A surface that mixes arginines and lysines with polar amides, small nonpolar side chains and exposed backbone poses a problem for any binder: it must cover the nonpolar parts while compensating the polar groups for the water they lose. This site, formed by helices and loops of methylated-DNA--[protein]-cysteine S-methyltransferase, offered that mixture to a nanobody. All structures and binding outcomes described here were predicted by computer, and none was measured in an experiment.

Target sequence: MKKFREKVWALLTKIPAGKVTTYREIARKLGKPNSSRAVGNACNANPKAPRVPCHRVVKSSGEVGGYAMGVKNKIERLESEGIRIRHGKVVEFRGLIFRFK

Starting nanobody: QVQLVESGGGLVQAGGSLRLSCAASGSTSSIRLMGWYRQAPGKQRELVAAILRDGATAYADSVKGRFTISRGNAKNTVYLQMNSLSVEDTAVYYCAAIVYPSGGDDDGGDFQHYWGQGTQVTVSS

In silico complex, binder last:
């Protein structure tokens, strides 16, 4: 039986470069819609960043949110993948959301 | 609002061991995760080990089996036991704490990191 954080990490591997998802979307996919903070904790405990791409998880508002290696690093990684960030928010956020099946 | 003080770094021969400690003070009841990160010259900072409030741990692949993170009893202290050290472990090691601010959104991205000043670990061959 996988632990919750291992389930989160598995979902992170499915987020393609050039897209983002949200803490809420991951919580929804796991059947635990009220677990967004627990998803955030799992992302911060991700020992395989950036190969397991927790930097691709942002807030539902489109704000980039925190990152274990600092917000500047998160923005740099997202920009290197073709995602534009302005004033801490994903530009054209609605067109870049990845949703799990 | 949270202050972190590291200790235990230093110079050690390859194959040796060190134990790092980190004491948290201030608003420590809001800490959700504590961990150790490291940054070698010219490299990006990377997670080494983390311990969550519930006691669950996570480790970078490069340190599994050699490093152990643990929590002390009373003072919101975490430790990193580092065994079988090699030259690739040479870095500044930073203690970190992650909090969700009171009054913030119930969103998983609304957290803050607090960092210690870092402690140098140097492994000589």
């Amino acid at each position: 039986m996988k632990k919750f954080r291992e389930k989160v990490w598995a979902l992170l591997t499915k987020i393609p470069a050039g897209k983002v998802t949200t803490y809420r979307e991951i919580a929804r996919k796991l059947g635990k819609p009220n677990s967004s903070r627990a998803v955030g904790n799992a992302c911060n405990a991700n020992p395989k960043a950036p190969r397991v791409p927790c930097h691709r998880v942002v807030k539902s508002s489109g704000e980039v949110g925190g990152y274990a290696m600092g917000v500047k690093n998160k923005i740099e990684r997202l920009e290197s993948e073709g995602i534009r960030i302005r004033h801490g928010k994903v530009v054209e956020f609605r067109g870049l959301i990845f949703r799990f099946k | 609002q949270v202050q972190l003080v590291e200790s235990g770094g230093g110079l050690v021969q390859a194959g040796g061991s060190l134990r790092l400690s980190c004491a948290a003070s201030g608003s420590t009841s809001s800490i959700r995760l504590m961990g150790w990160y490291r940054q070698a010259p010219g490299k990006q900072r990377e997670l080494v080990a983390a311990i969550l409030r519930d006691g669950a741990t996570a480790y970078a692949d490069s340190v599994k089996g050699r490093f152990t993170i643990s929590r002390g009893n009373a003072k919101n202290t975490v430790y990193l036991q580092m065994n079988s050290l090699s030259v690739e472990d040479t870095a500044v090691y930073y203690c970190a704490a992650i909090v969700y601010p009171s009054g913030g959104d119930d969103d998983g991205g609304d957290f803050q990191h607090y960092w210690g000043q870092g402690t140098q670990v140097t492994v000589s061959s």

Residues are numbered sequentially along each chain, without an antibody numbering scheme. In the starting complex, the binder's CDR3 reached target R37, N44, K59 and the loop from G66 to A68, while CDR1, CDR2 and framework residues gathered around target A45. Each variant was built on and compared with the template, meaning the best design so far.

The first mutation, H113→V, replaced a CDR3 histidine that hydrogen-bonded to target N44 and rested against target A68. When it was applied, predicted binding stayed about flat, and the template was kept. The valine only grazed target Y67 and A68. Since the hydrogen bond vanished at no evident cost, the histidine may have contributed little on balance.

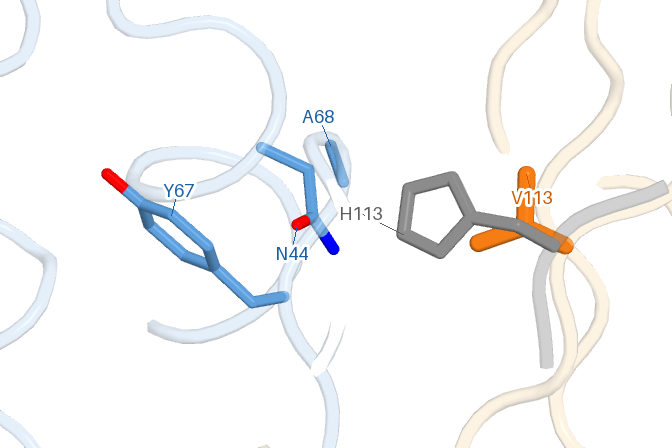
H113→V beside target N44, Y67 and A68, with the old side chain in gray, the new one in orange and target residues in blue. These views use one predicted model apiece and draw its polar contacts as dashes; some don't hold up in repeat predictions, and the text doesn't count them.

In CDR2, A56→G removed the methyl group of an alanine that just brushed target R5. The computed outcome was a more stable complex, and this variant became the template. Glycine touched R5 just as lightly, so the contacts did not explain the gain. Its greater backbone freedom may have let the loop settle more comfortably.

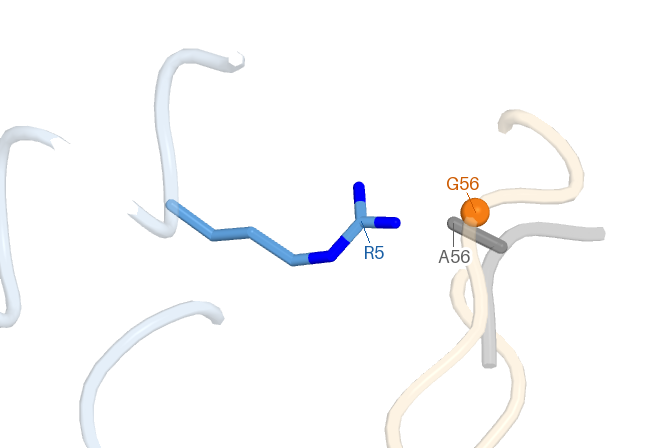
Binder mutation A56→G, shown with target R5.

D106→Q put a neutral amide in place of a CDR3 aspartate that formed a salt bridge with target R37. Set against the template, the variant was predicted to bind about the same and was not adopted. The salt bridge disappeared, while the backbone of Q106 hydrogen-bonded to target S36, possibly an even trade.

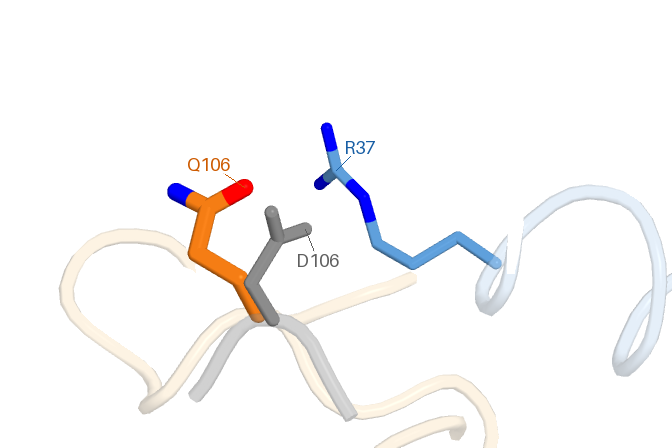
Binder mutation D106→Q, shown with target R37.

D106→A cut the same partner of target R37 down to a methyl group. This variant showed essentially unchanged binding in the model, so D106 stayed. Alanine made the same backbone hydrogen bond to target S36 that glutamine had. Together, the two variants suggested that neither charge nor side-chain length mattered much here.

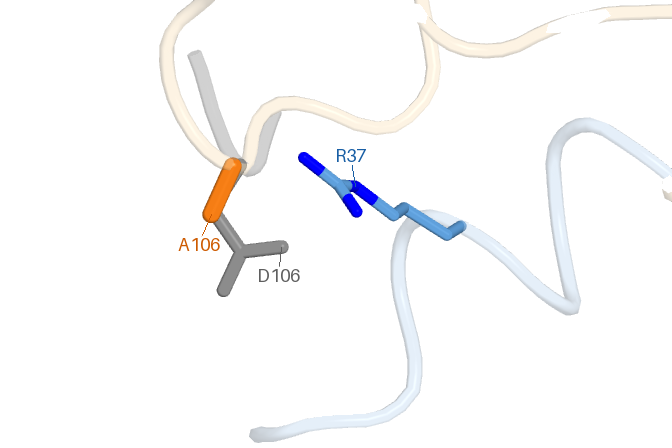
Binder mutation D106→A, shown with target R37.

R32→D reversed the charge of a CDR1 arginine that lay close to the positively charged target R37. By prediction, it left the binder holding the target more tightly, and it joined G56 in the template. D32 formed a salt bridge with R37 and sat against target N41, with which it also made a hydrogen bond. Turning repulsion into attraction was the likely benefit. The gain came even though binder D105 lost a backbone hydrogen bond to R37 and binder R53 now lay near that target arginine.

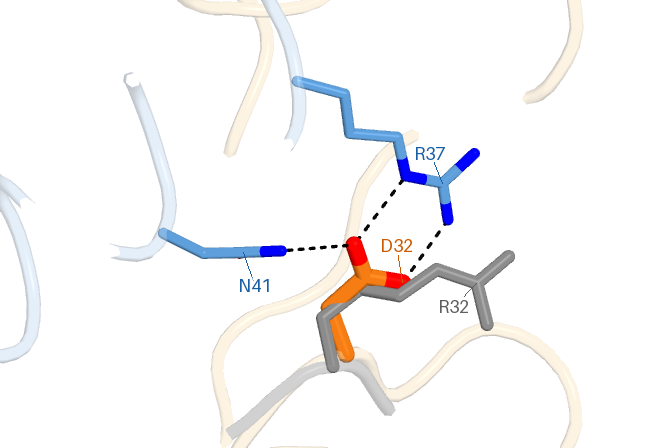
Binder mutation R32→D, shown with target R37 and N41.

T57→Q lengthened a CDR2 residue whose backbone hydrogen-bonded to target R5. In the modelled complex, the variant bound about as favorably as the template and was set aside. Q57 kept that bond, and binder D107 gained one to target S60. A contact made through the backbone can often survive a change of side chain, which probably explained the tolerance.

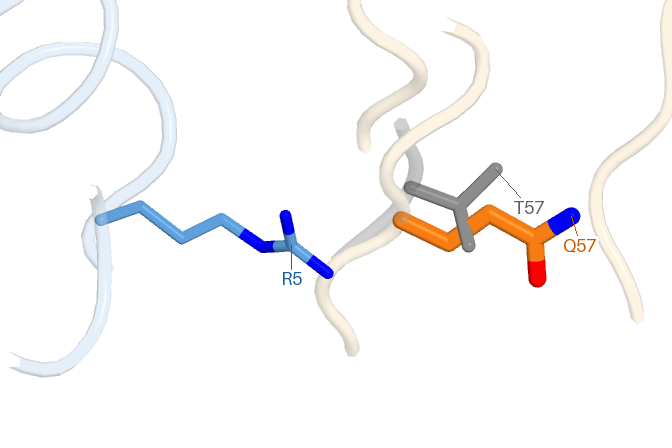
Binder mutation T57→Q, shown with target R5.

G109→F placed an aromatic ring on a CDR3 glycine whose backbone hydrogen-bonded to the backbone of target G66. With this mutation, predicted binding fell steeply, and the template kept its glycine. F109 found no lasting contact. Binder F111 shifted from target G66 and Y67 toward target G40 and N41, and binder Y100 lost its hydrogen bond to the backbone of target R37. The loop apparently could not accommodate the ring without rearranging.

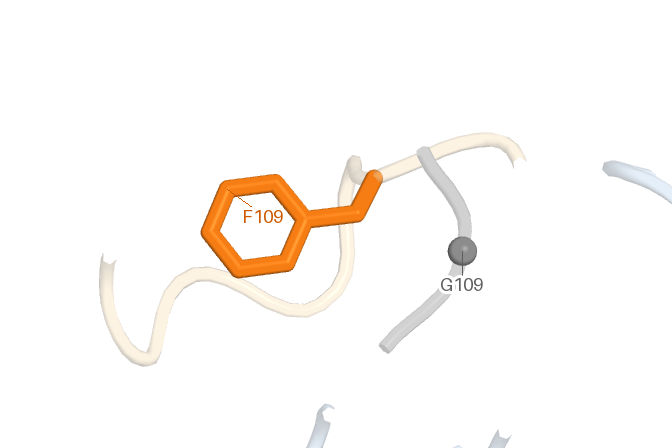
Binder mutation G109→F, with the old binder overlaid on the new pose and no target residue near enough to be drawn.

R53→Y removed the CDR2 positive charge that lay near target R37. The predicted outcome was a complex of about the same stability, so R53 remained. Tyrosine made no consistent contact with the target. Relieving a possible repulsion was perhaps not enough without new interactions like those D32 had made.

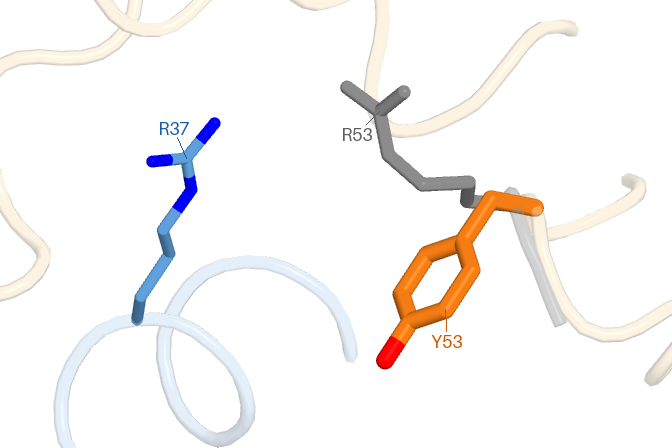
Binder mutation R53→Y, shown with target R37.

H113→T returned to the CDR3 histidine that hydrogen-bonded to target N44 and leaned on target A68. Compared with the template, the variant was predicted to bind tighter, and T113 was carried forward with D32 and G56. The threonine only skimmed target Y67 and A68. Elsewhere, binder L52 gained packing against target N41 and binder I98 against A68, while binder Y37 left A68 and binder Y100 lost its bond to the backbone of target R37.

Valine, similar in shape, had made the same light contacts without a gain, so smaller size alone was an unlikely explanation. The hydroxyl may have suited these surroundings better, or the repacking may have helped. Valine had been tried on an earlier template, however, which limited the comparison.

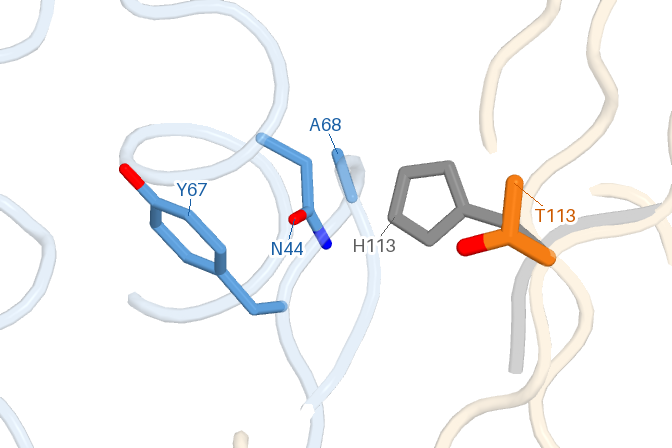
Binder mutation H113→T, shown with target N44, Y67 and A68.

D105→S changed a CDR3 aspartate that had contacted target R37 and K59 in the starting design but had no stable partner in the current template. The variant showed about the same computed binding and was not retained. Serine also found no partner, although binder G108 gained a backbone hydrogen bond to target S36. Position 105 seemed to contribute little in this setting.

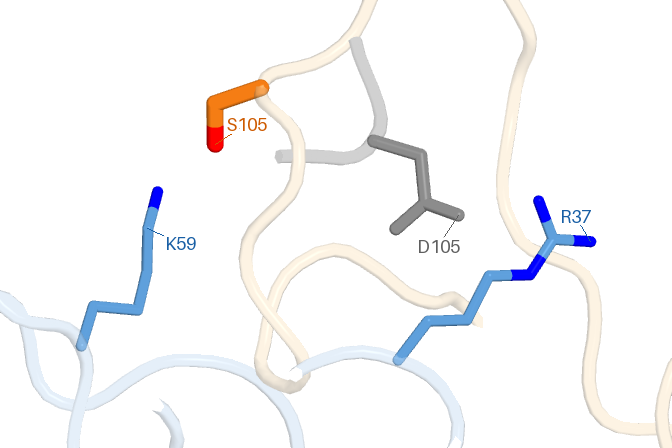
Binder mutation D105→S, shown with target R37 and K59.

G109→S added a small polar side chain to the CDR3 glycine that paired with the backbone of target G66. The prediction had the binder holding the target less tightly, and G109 stayed. Serine preserved the backbone bond and added packing against target Y23 and G65, so the contacts alone did not account for the loss. Taken with the larger penalty for phenylalanine, it suggested a need for the close approach or unusual backbone angles that glycine allows.

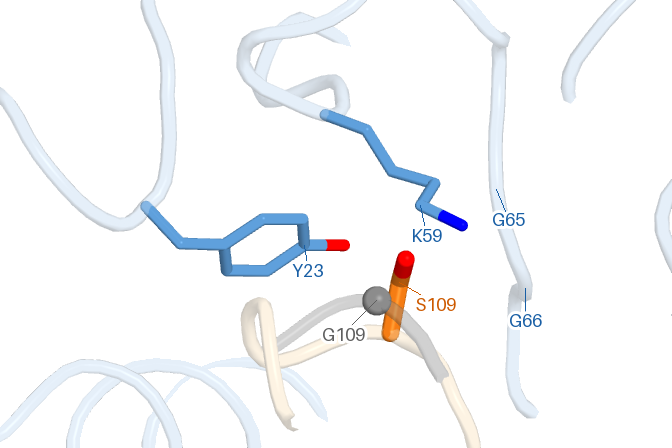
Binder mutation G109→S, shown with target Y23, K59, G65 and G66.

F111→T replaced a CDR3 ring that nestled against target N44, G66 and Y67. In the modelled complex, the variant bound far less favorably than the template and was dropped. Threonine scarcely reached N44 and G66. It was probably too small to fill the space the ring had occupied, and a restored hydrogen bond from binder Y100 to the backbone of target R37 did not compensate.

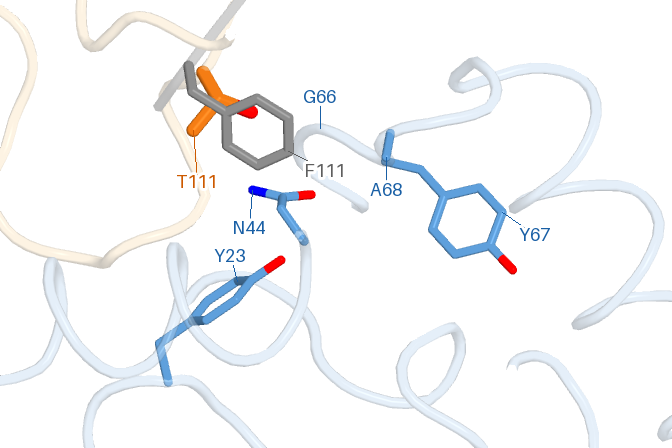
Binder mutation F111→T, shown with target Y23, N44, G66, Y67 and A68.

Y59→M exchanged a CDR2 tyrosine that made only glancing contact with target P47. When it was introduced, expected binding stayed roughly level, and the template stood. Methionine touched P47 just as faintly, consistent with a tolerant position at the rim of the interface.

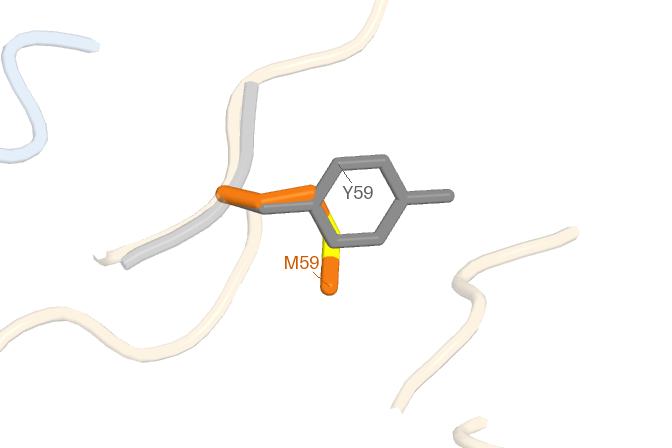
Binder mutation Y59→M, with no target residue near enough to be drawn.

Y100→E put a negative charge in place of a CDR3 tyrosine that lay against target R37. The predicted outcome was a strongly destabilized complex, so Y100 was kept. Glutamate still packed against R37 and even formed a salt bridge with it. However, binder D32 lost its hydrogen bond to target N41, and binder L47 and A50 came away from target A45. New contacts from binder L52 to A45 and binder D107 to target S60 did not offset this. The ring may have helped to seat the binder, and another acid near R37 may have competed with D32.

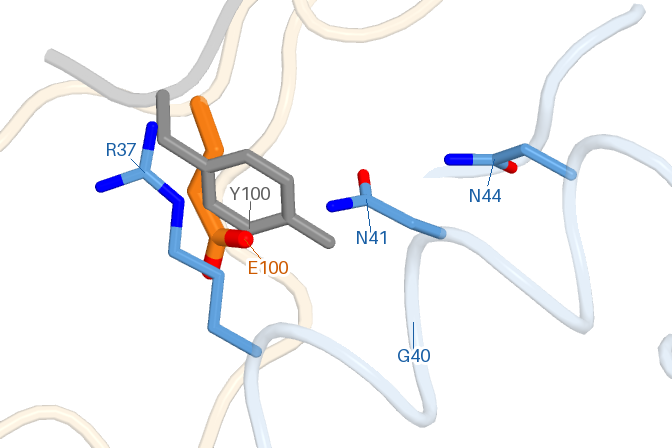
Binder mutation Y100→E, shown with target R37, G40, N41 and N44.

In CDR1, L33→T substituted a shorter, polar residue for a leucine that covered target N44 and A45. Against the template, the variant was predicted to bind more weakly and was not carried forward. Threonine hydrogen-bonded to target N41 but gave up the leucine's packing, which was probably worth more than the new bond.

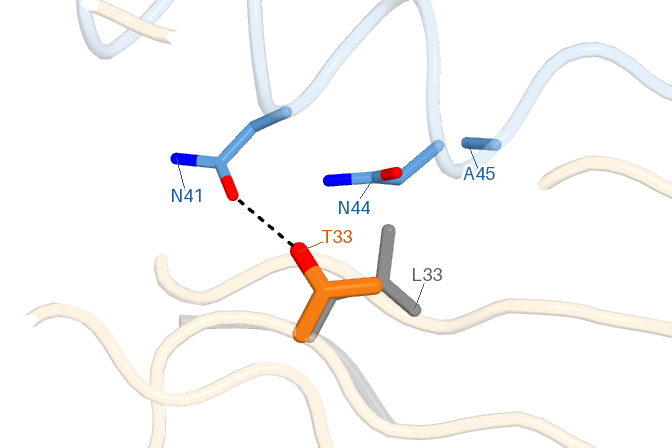
Binder mutation L33→T, shown with target N41, N44 and A45.

L33→Y put a larger, aromatic residue where the leucine met target N44 and A45. This variant showed reduced binding in the prediction, leaving L33 in place. Tyrosine kept contact with both residues and hydrogen-bonded to the backbone of N44, and binder D106 gained a salt bridge with target R24. Yet binder D32, A50 and I98 lost their packing against target N41, A45 and A68, respectively. The ring may have wedged its neighbors away from the target, whereas threonine had been too short to reach.

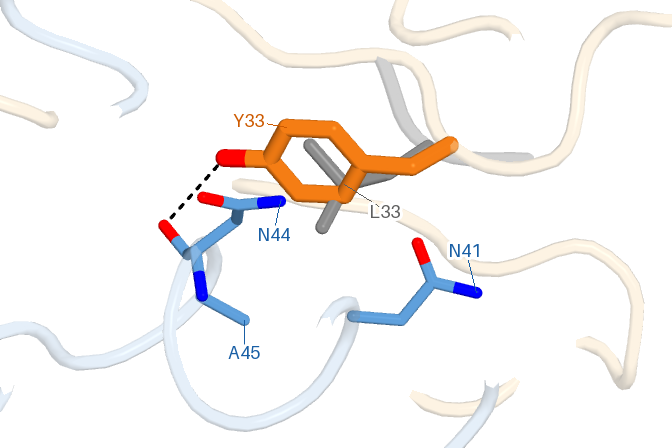
Binder mutation L33→Y, shown with target N41, N44 and A45.

The best design overall carried R32→D + A56→G + H113→T. It was predicted to bind far better than the starting nanobody, and its interface was modelled with confidence.

Final nanobody: QVQLVESGGGLVQAGGSLRLSCAASGSTSSIDLMGWYRQAPGKQRELVAAILRDGGTAYADSVKGRFTISRGNAKNTVYLQMNSLSVEDTAVYYCAAIVYPSGGDDDGGDFQTYWGQGTQVTVSS

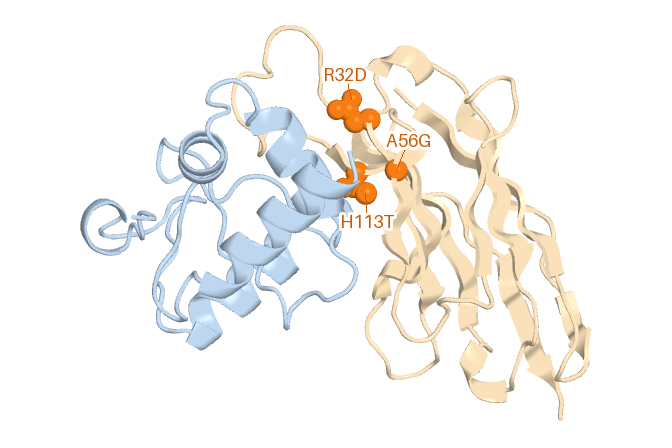
The whole final complex, with the target in pale blue, the binder in pale orange and the side chains that differ from the start as orange spheres.

Against this target, the predictions favored an interface carried by binder positions 32, 33, 100, 109 and 111. They preferred aspartate at 32 to meet target R37 and N41, and a medium-sized hydrophobic residue, leucine, at 33 over target N44 and A45. In CDR3, they favored aromatic rings at 100, against target R37, and at 111, against target N44, G66 and Y67, with glycine at 109 to pair with the target backbone. Glycine at binder position 56 and threonine at 113 also helped, for less certain reasons, while 53, 57, 59, 105 and 106 tolerated the replacements tried.

The predictions argued against arginine at binder position 32, a side chain at 109, a shorter polar or bulkier residue at 33, and the loss of either ring at 100 or 111. An added hydrogen bond or salt bridge did not improve predicted binding when it came at the expense of the packing around target N44 and A45.